Interviewer: How can a nanobody grip a protein surface where oily side chains lie among charged ones, covering the first without stranding the second away from water? Our target is a DUF982 domain-containing protein from Mesorhizobium.

Target sequence: MILSDFEFLAPENLALCQRVFDQVCADADIDRASIEAEQIAAAVLNVFQLLPGATETELLASIRDRRDASHKRTG

Starting nanobody: EVQLVESGGGLVQPGRSLTLSCAASGFTFRIDAMGWYRQAPGKQRELVAAIGNGGTYYADSVKGRFTISRDNAKNSIYLQMNSLRPEDTALYYCAAIRLGSIDLYWGQGTQVTVSS

A model of the two together, with the target as the first chain:
Amino acid sequence: MILSDFEFLAPENLALCQRVFDQVCADADIDRASIEAEQIAAAVLNVFQLLPGATETELLASIRDRRDASHKRTG
Amino acid sequence: EVQLVESGGGLVQPGRSLTLSCAASGFTFRIDAMGWYRQAPGKQRELVAAIGNGGTYYADSVKGRFTISRDNAKNSIYLQMNSLRPEDTALYYCAAIRLGSIDLYWGQGTQVTVSS
Repeated sequence: MILSDFEFLAPENLALCQRVFDQVCADADIDRASIEAEQIAAAVLNVFQLLPGATETELLASIRDRRDASHKRTG
Repeated sequence: EVQLVESGGGLVQPGRSLTLSCAASGFTFRIDAMGWYRQAPGKQRELVAAIGNGGTYYADSVKGRFTISRDNAKNSIYLQMNSLRPEDTALYYCAAIRLGSIDLYWGQGTQVTVSS
């Protein structure tokens, strides 16, 4: 993550990303201090930067889809 | 416990300078970036300057007048504010950013008032 892209540092943008991150971790019972949580945080920030007009709901859905794809191979 | 302590605010005349300081303590994890935000009465809090890996950022309204710097050994940042204007009057907040959990930690703020 490169801080040269400071657009997400606006208080409202960080708060939106933080709410999405917290919701994903809570839904999956993931410890916020874990390596898995760090991967989720990176994904949230990356998707936000790719979709700068996304709503909280859209960002959350995108993260959920990415997580579902990573687990969808068996069964 | 996590603490951010700002200092250096005050009342100054237009055209004068101030240096704000912010010391971070109690963090058990790496801080990825630190910055200064400000909030004037009746306005939204805005990012003024930030420093971290990959460089520095300045809002257009302060470019050329303000300089952010960092002392990693002290977990501290500084904001040199030159050529102060009445429009710079605000409560200035230090913030620390942990990207790995998207956490933003705030200080209590230090008041800067620029008035004749």

Designer: Every structure and effect here is predicted, and none rests on a binding measurement. Each design alters the parent, the best nanobody so far. The starting one has no reliable pose, so its residues have no contacts to cite.

Interviewer: What happens with A33L in CDR1, N53G in CDR2 and I102L in CDR3?

Designer: The design ranks about level with the parent, which stays. Leu33 packs against target Phe8, while Gly53 finds no lasting partner. Leu102 sits among the target's helical Cys17, Gln18, Phe21, Ala41, Val44 and Leu45, its backbone hydrogen-bonded to Gln18. These contacts don't explain the lack of gain.

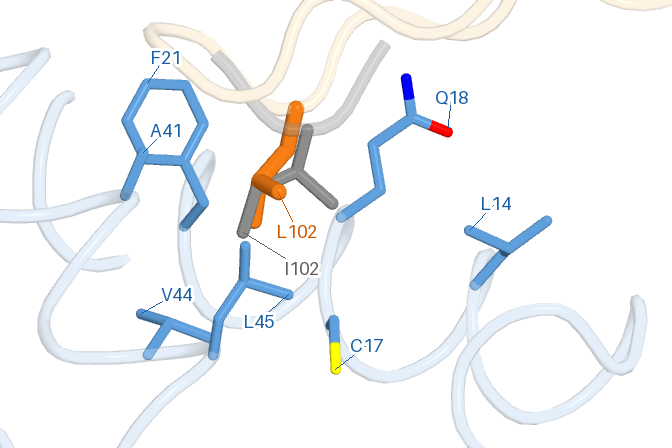
I102L, with the old side chain gray, the new one orange, and target residues including Gln18, Phe21 and Leu45 blue. Each close-up shows one of several predicted models, with close polar atoms joined by dashes; the description keeps to bonds found in a majority of the models.

Interviewer: And I102P alone?

Designer: It scores below the parent, still without a dependable pose. Proline restricts the backbone and lacks an amide hydrogen, and either could disfavor this loop.

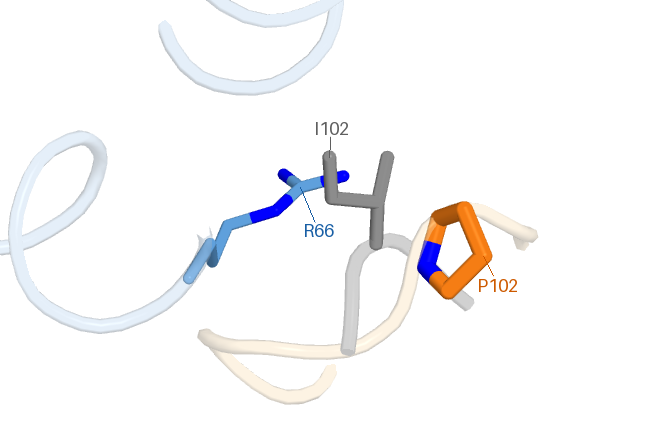
I102P with target Arg66, the old binder superimposed on the new pose.

Interviewer: What about I102W?

Designer: The ranking hardly moves, and the parent is kept. The pose remains uncertain, so extra hydrophobic bulk here seems insufficient to settle it.

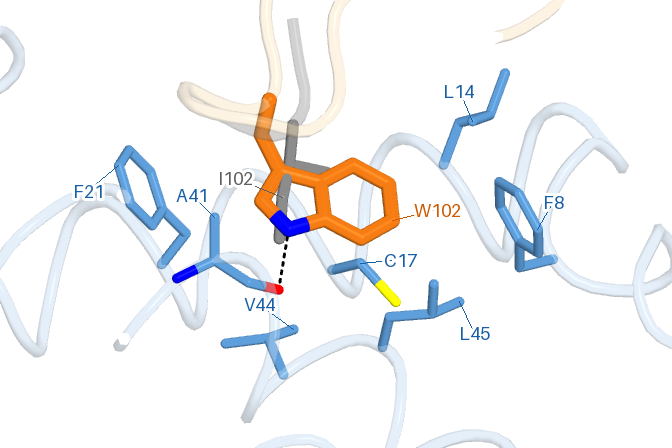
I102W among target residues including Phe8, Phe21 and Leu45.

Interviewer: How do G52F in CDR2 and S101D in CDR3 fare?

Designer: They come out behind in the prediction. With no trustworthy pose, the added ring and the added charge are both possible causes.

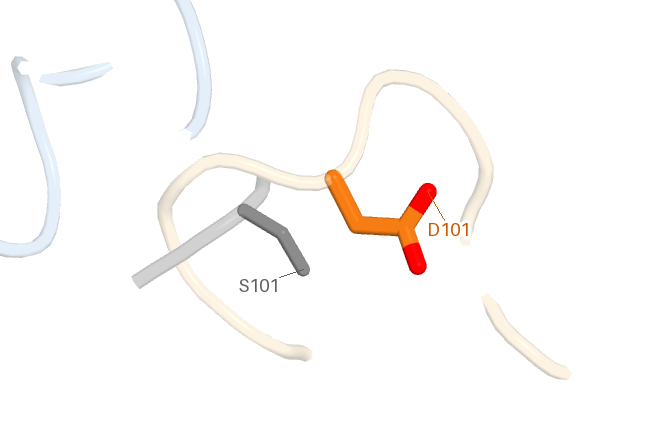
S101D, with the old binder laid over the new pose and no target residue near enough to draw.

Interviewer: What of L99A with D103Q, both in CDR3?

Designer: That design is less likely to bind, by the model, and its placement stays unresolved. It gives up hydrophobic surface and a negative charge, and either might matter.

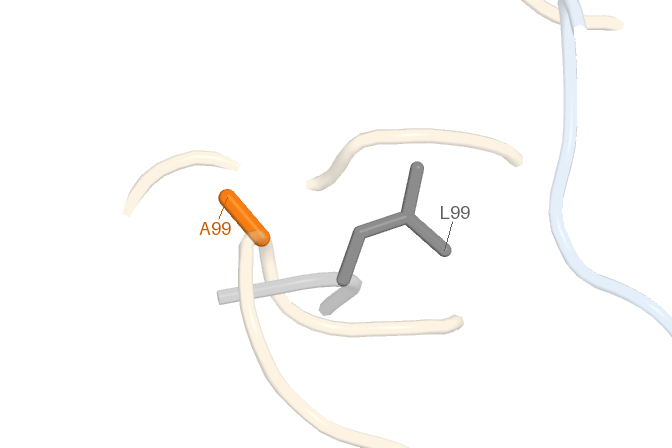
L99A, with the old binder overlaid on the new pose and no target residue within drawing range.

Interviewer: Suppose that leucine grows instead, with L99W?

Designer: It ranks lower, again without a settled pose. Tryptophan's broad, rigid ring may be harder to accommodate than leucine.

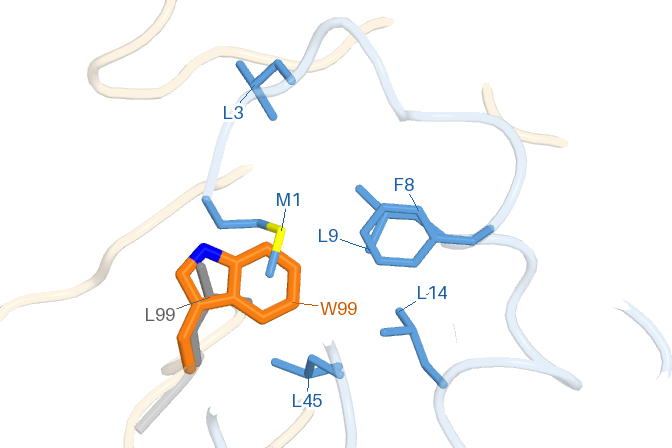
L99W with target residues including Met1, Phe8 and Leu45.

Interviewer: And G100S, next along CDR3?

Designer: This scores above the parent and is carried forward. Ser100 rests against Glu38 on a target helix. Serine offers a small polar contact and is less flexible than glycine, so it may steady the loop.

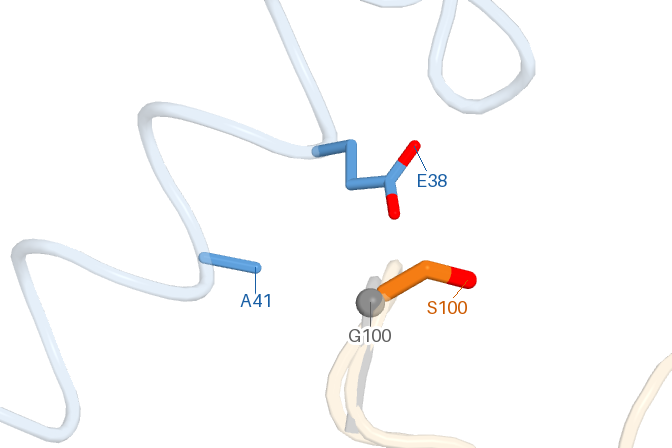
G100S beside target Glu38 and Ala41.

Interviewer: What does A50L do in CDR2?

Designer: Ala50 only grazes target Leu9. With leucine, the design comes out behind in the prediction and loses its defined pose. That light contact may mark a space too tight for a larger residue.

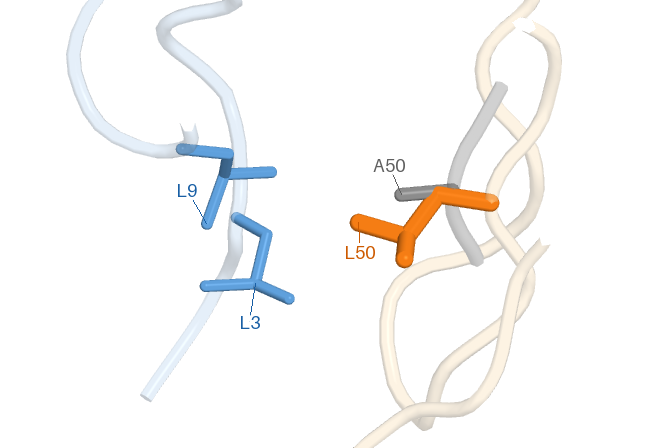
A50L with target Leu3 and Leu9.

Interviewer: How about I97R and D103W in CDR3?

Designer: Ile97 lies against target Leu9, and Asp103 forms a salt bridge with target Arg32. The design ranks far lower, and no reliable pose emerges. Putting charge on an oily contact and removing an ion pair could each be costly.

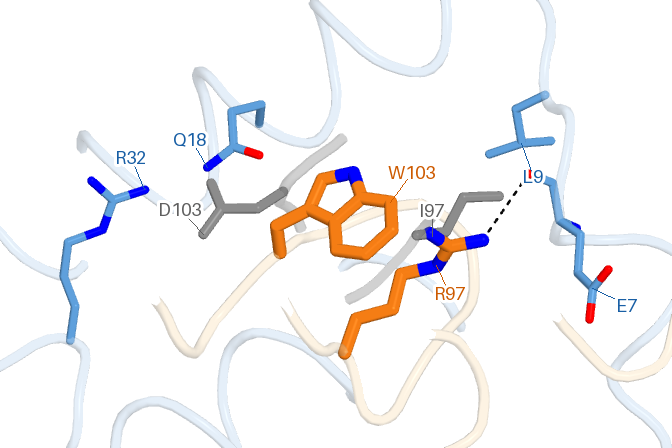
D103W and I97R with target Glu7, Leu9, Gln18 and Arg32.

Interviewer: What follows from G52E, Y57N and L99N?

Designer: Gly52 brushes target Leu3, Tyr57 in CDR2 covers target Phe6, and Leu99 meets target Met1, Phe8 and Leu45. The combination scores below the parent. Glu52 contacts target Ile2 and Leu3, both Glu52 and Asn57 hydrogen-bond to the Leu3 backbone, and binder Leu47 reaches Phe6. Asn99 keeps only Met1, however, so the new bonds perhaps fail to repay the lost hydrophobic packing.

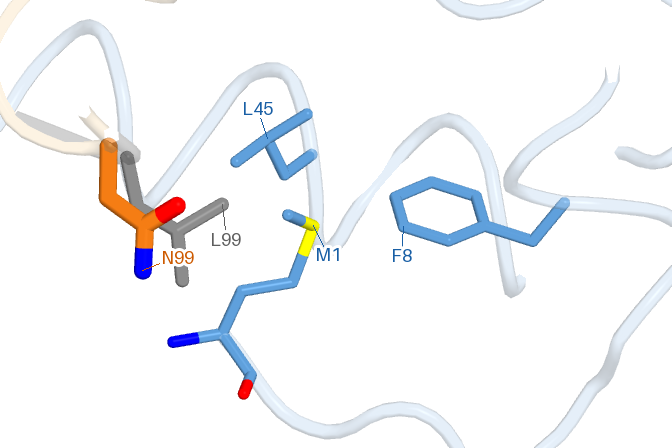
L99N with target Met1, Phe8 and Leu45.

Interviewer: And I102E with L104R in CDR3?

Designer: Ile102 nestles among target Cys17, Gln18, Phe21, Ala41, Val44 and Leu45, with a backbone hydrogen bond to Gln18. Leu104 touches target Leu14. By the model, this design is far less likely to bind, and it has no credible pose. Burying charges against these mostly nonpolar surfaces probably costs too much hydration.

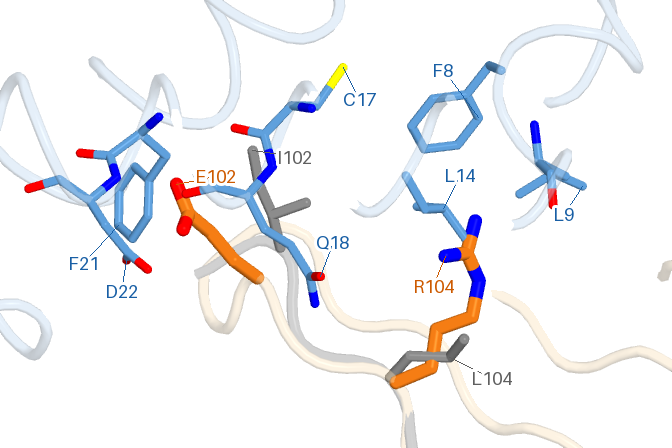
I102E and L104R laid onto the earlier design's pose, with target residues including Leu14, Gln18 and Phe21.

Interviewer: What about G52N with L104A?

Designer: Gly52 has only its glancing contact with target Leu3, and Leu104 leans on target Leu14. The pair comes out far ahead in the prediction and becomes the parent. Asn52 hydrogen-bonds to the Leu3 backbone and packs against target Phe6. Ala104 just skims target Leu14 and Gln18, while binder Ile102 gains target Phe8. The asparagine amide may secure the target's N-terminal stretch, though neither substitution can take the credit alone.

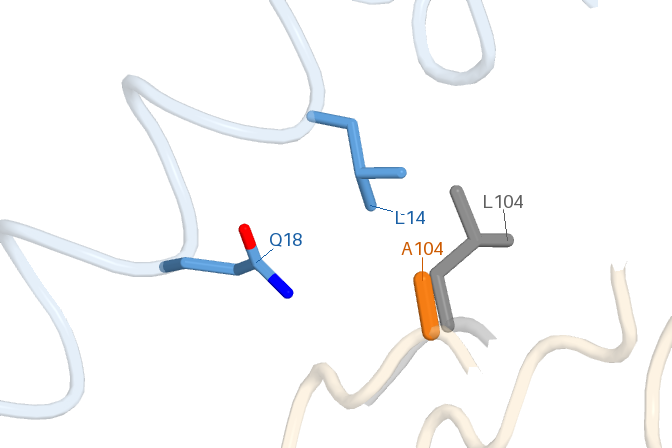
L104A beside target Leu14 and Gln18.

Interviewer: Where do L99P, I102L and D103E lead?

Designer: Leu99 now contacts target Met1, Leu3, Phe8 and Leu45, Ile102 occupies its helical pocket, and Asp103 pairs with target Arg32. The design scores far below the parent, with no clear pose. Proline may distort CDR3, although the conservative substitutions also alter shape and reach.

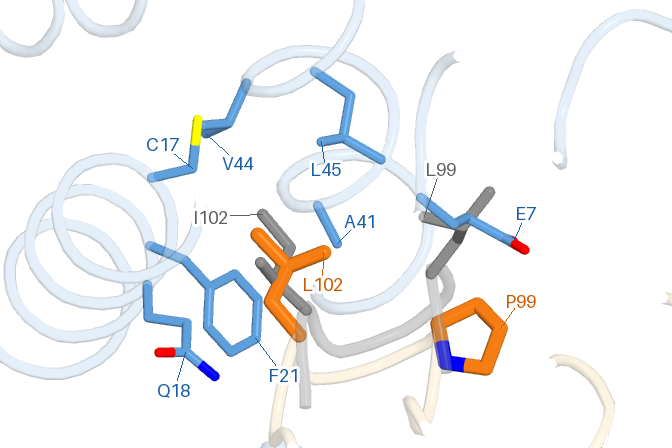
I102L and L99P with target residues including Gln18, Phe21 and Leu45.

Interviewer: And I97V, L99M and D103F?

Designer: Ile97 touches target Leu9, while Leu99 and Asp103 have those same partners. This one ranks far lower. Val97 retains Leu9, but Met99 holds only target Leu45. Phe103 lies on target Gln18, the salt bridge is gone, and binder Ile102 loses its backbone bond to Gln18. Weaker packing and lost polar anchors plausibly add up.

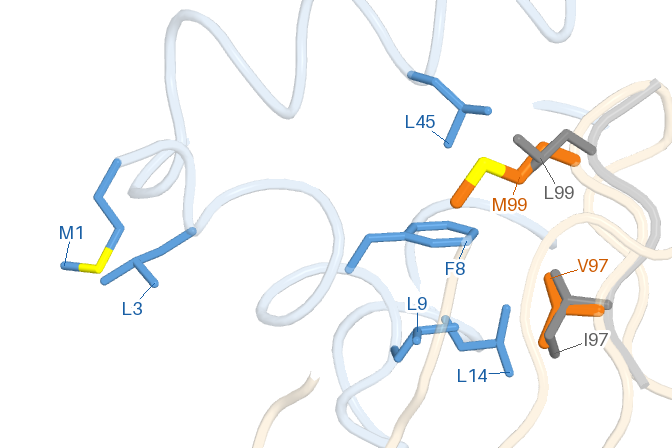
L99M and I97V with target residues including Phe8, Leu9 and Leu45.

Interviewer: How does L99F with S100D compare?

Designer: Leu99 spans its hydrophobic patch, and Ser100 sits against target Glu38. The design is less likely to bind, by the model. Phe99 keeps target Phe8 and Leu45 but drops Met1 and Leu3. Asp100 places a negative charge beside Glu38, so repulsion probably contributes.

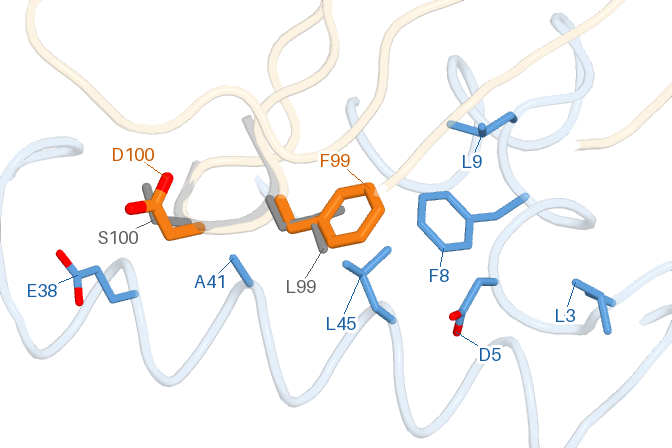
L99F and S100D with target residues including Phe8, Glu38 and Leu45.

Interviewer: What of G54R in CDR2, together with S100G and I102L?

Designer: Gly54 has no consistent partner, Ser100 meets target Glu38, and Ile102 fills the pocket. The result falls behind in the prediction. Arg54 gains a salt bridge to target Asp5, but Gly100 merely brushes the helix, and Leu102 stops packing against target Gln18 while keeping the backbone bond. Binder Leu99 and Ser101 also lose target Met1 and Phe21, respectively. A cost from glycine would fit the earlier G100S result.

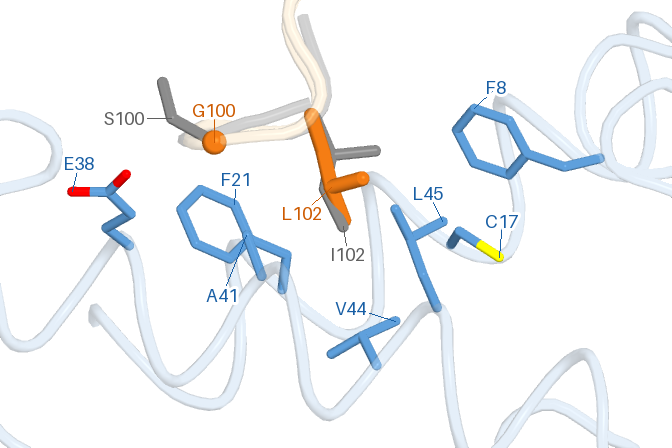
I102L and S100G with target residues including Phe21, Glu38 and Ala41.

Interviewer: And S101D with A104L?

Designer: Ser101 touches target Phe21 and makes a backbone hydrogen bond to target Arg32, while Ala104 skims target Leu14 and Gln18. The pair scores far below the parent. Yet Asp101 keeps those interactions and adds a salt bridge to Arg32, and Leu104 packs against Leu14. Binder Leu99 loses target Met1, but the contacts don't explain so large a drop.

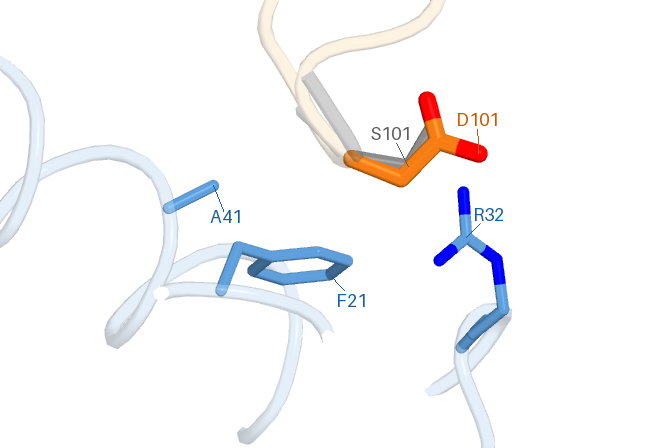
S101D with target Phe21, Arg32 and Ala41.

Interviewer: What happens with I97F, L99K and A104L?

Designer: Ile97 reaches only target Leu9, Leu99 covers target Met1, Leu3, Phe8 and Leu45, and Ala104 makes its faint contacts. The design ranks higher and becomes the parent. Phe97 spreads over target Phe8, Leu9, Leu14 and Leu45, Lys99 keeps just Leu45, and Leu104 meets Leu14. Binder Ser101 and Ile102 give up target Phe21 and Phe8, respectively. The new ring may take over packing from position 99, but no design isolates it.

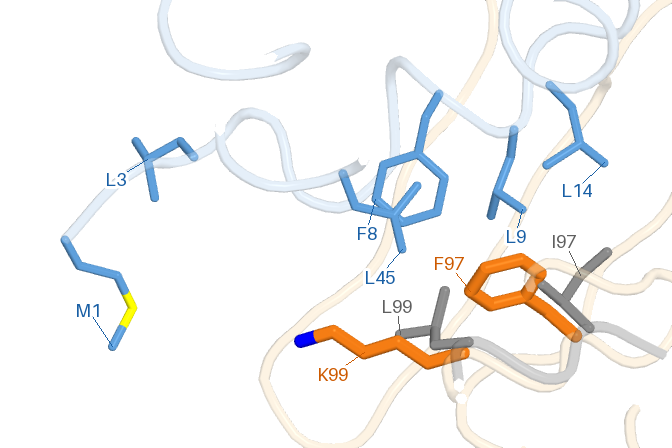
L99K and I97F with target residues including Phe8, Leu9, Leu14 and Leu45.

Interviewer: What about Y57F?

Designer: Tyr57 lies against target Phe6. The design scores about the same as the parent, so tyrosine stays. Phe57 preserves that contact, though binder Phe97 loses target Leu14. The hydroxyl appears to add little.

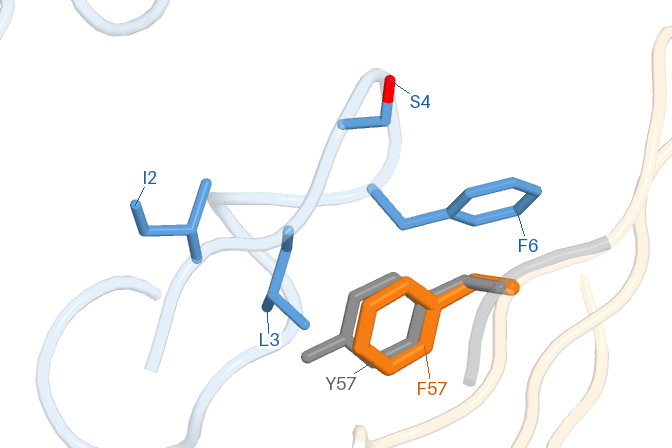
Y57F with target Ile2, Leu3, Ser4 and Phe6.

Interviewer: Which design is best overall?

Designer: The one carrying G52N, I97F, L99K and G100S, with position 104 back at leucine. It ranks far higher than the start, and its interface is confidently predicted.

Its sequence: EVQLVESGGGLVQPGRSLTLSCAASGFTFRIDAMGWYRQAPGKQRELVAAINNGGTYYADSVKGRFTISRDNAKNSIYLQMNSLRPEDTALYYCAAFRKSSIDLYWGQGTQVTVSS

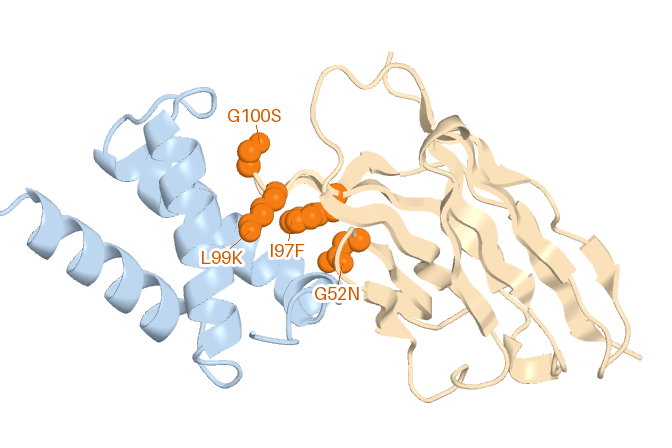
The whole final complex, with the target pale blue, the binder pale orange, and side chains that differ from the start as orange spheres.

Interviewer: So what does this target want from a binder?

Designer: The predictions favor a hydrophobic CDR3 center with polar edges. Binder Ile102 fills the pocket around target Phe21 and Val44, its backbone bonded to Gln18, while binder Phe97 covers target Phe8, Leu9, Leu14 and Leu45. At the edges, they favor a small, neutral Ser100 against target Glu38, the only gain shown by a lone substitution, and an acidic Asp103 facing target Arg32.

Outside CDR3, the binder's small Ala50, polar Asn52 and aromatic Tyr57 gather on target Phe6. In its framework, Leu47 packs against target Leu9, and Tyr37 bonds to that residue's backbone and touches target Pro11. Binder positions 99 and 104 seem to depend on their neighbors, with lysine and leucine there accepted alongside Phe97.

The predictions disfavor leucine at binder position 50, tryptophan at 99 and proline at 102. Less certainly, since the substitutions come in groups, they argue against charge at 97 or 102, an acid at 100 or 101, and an aromatic ring in place of Asp103.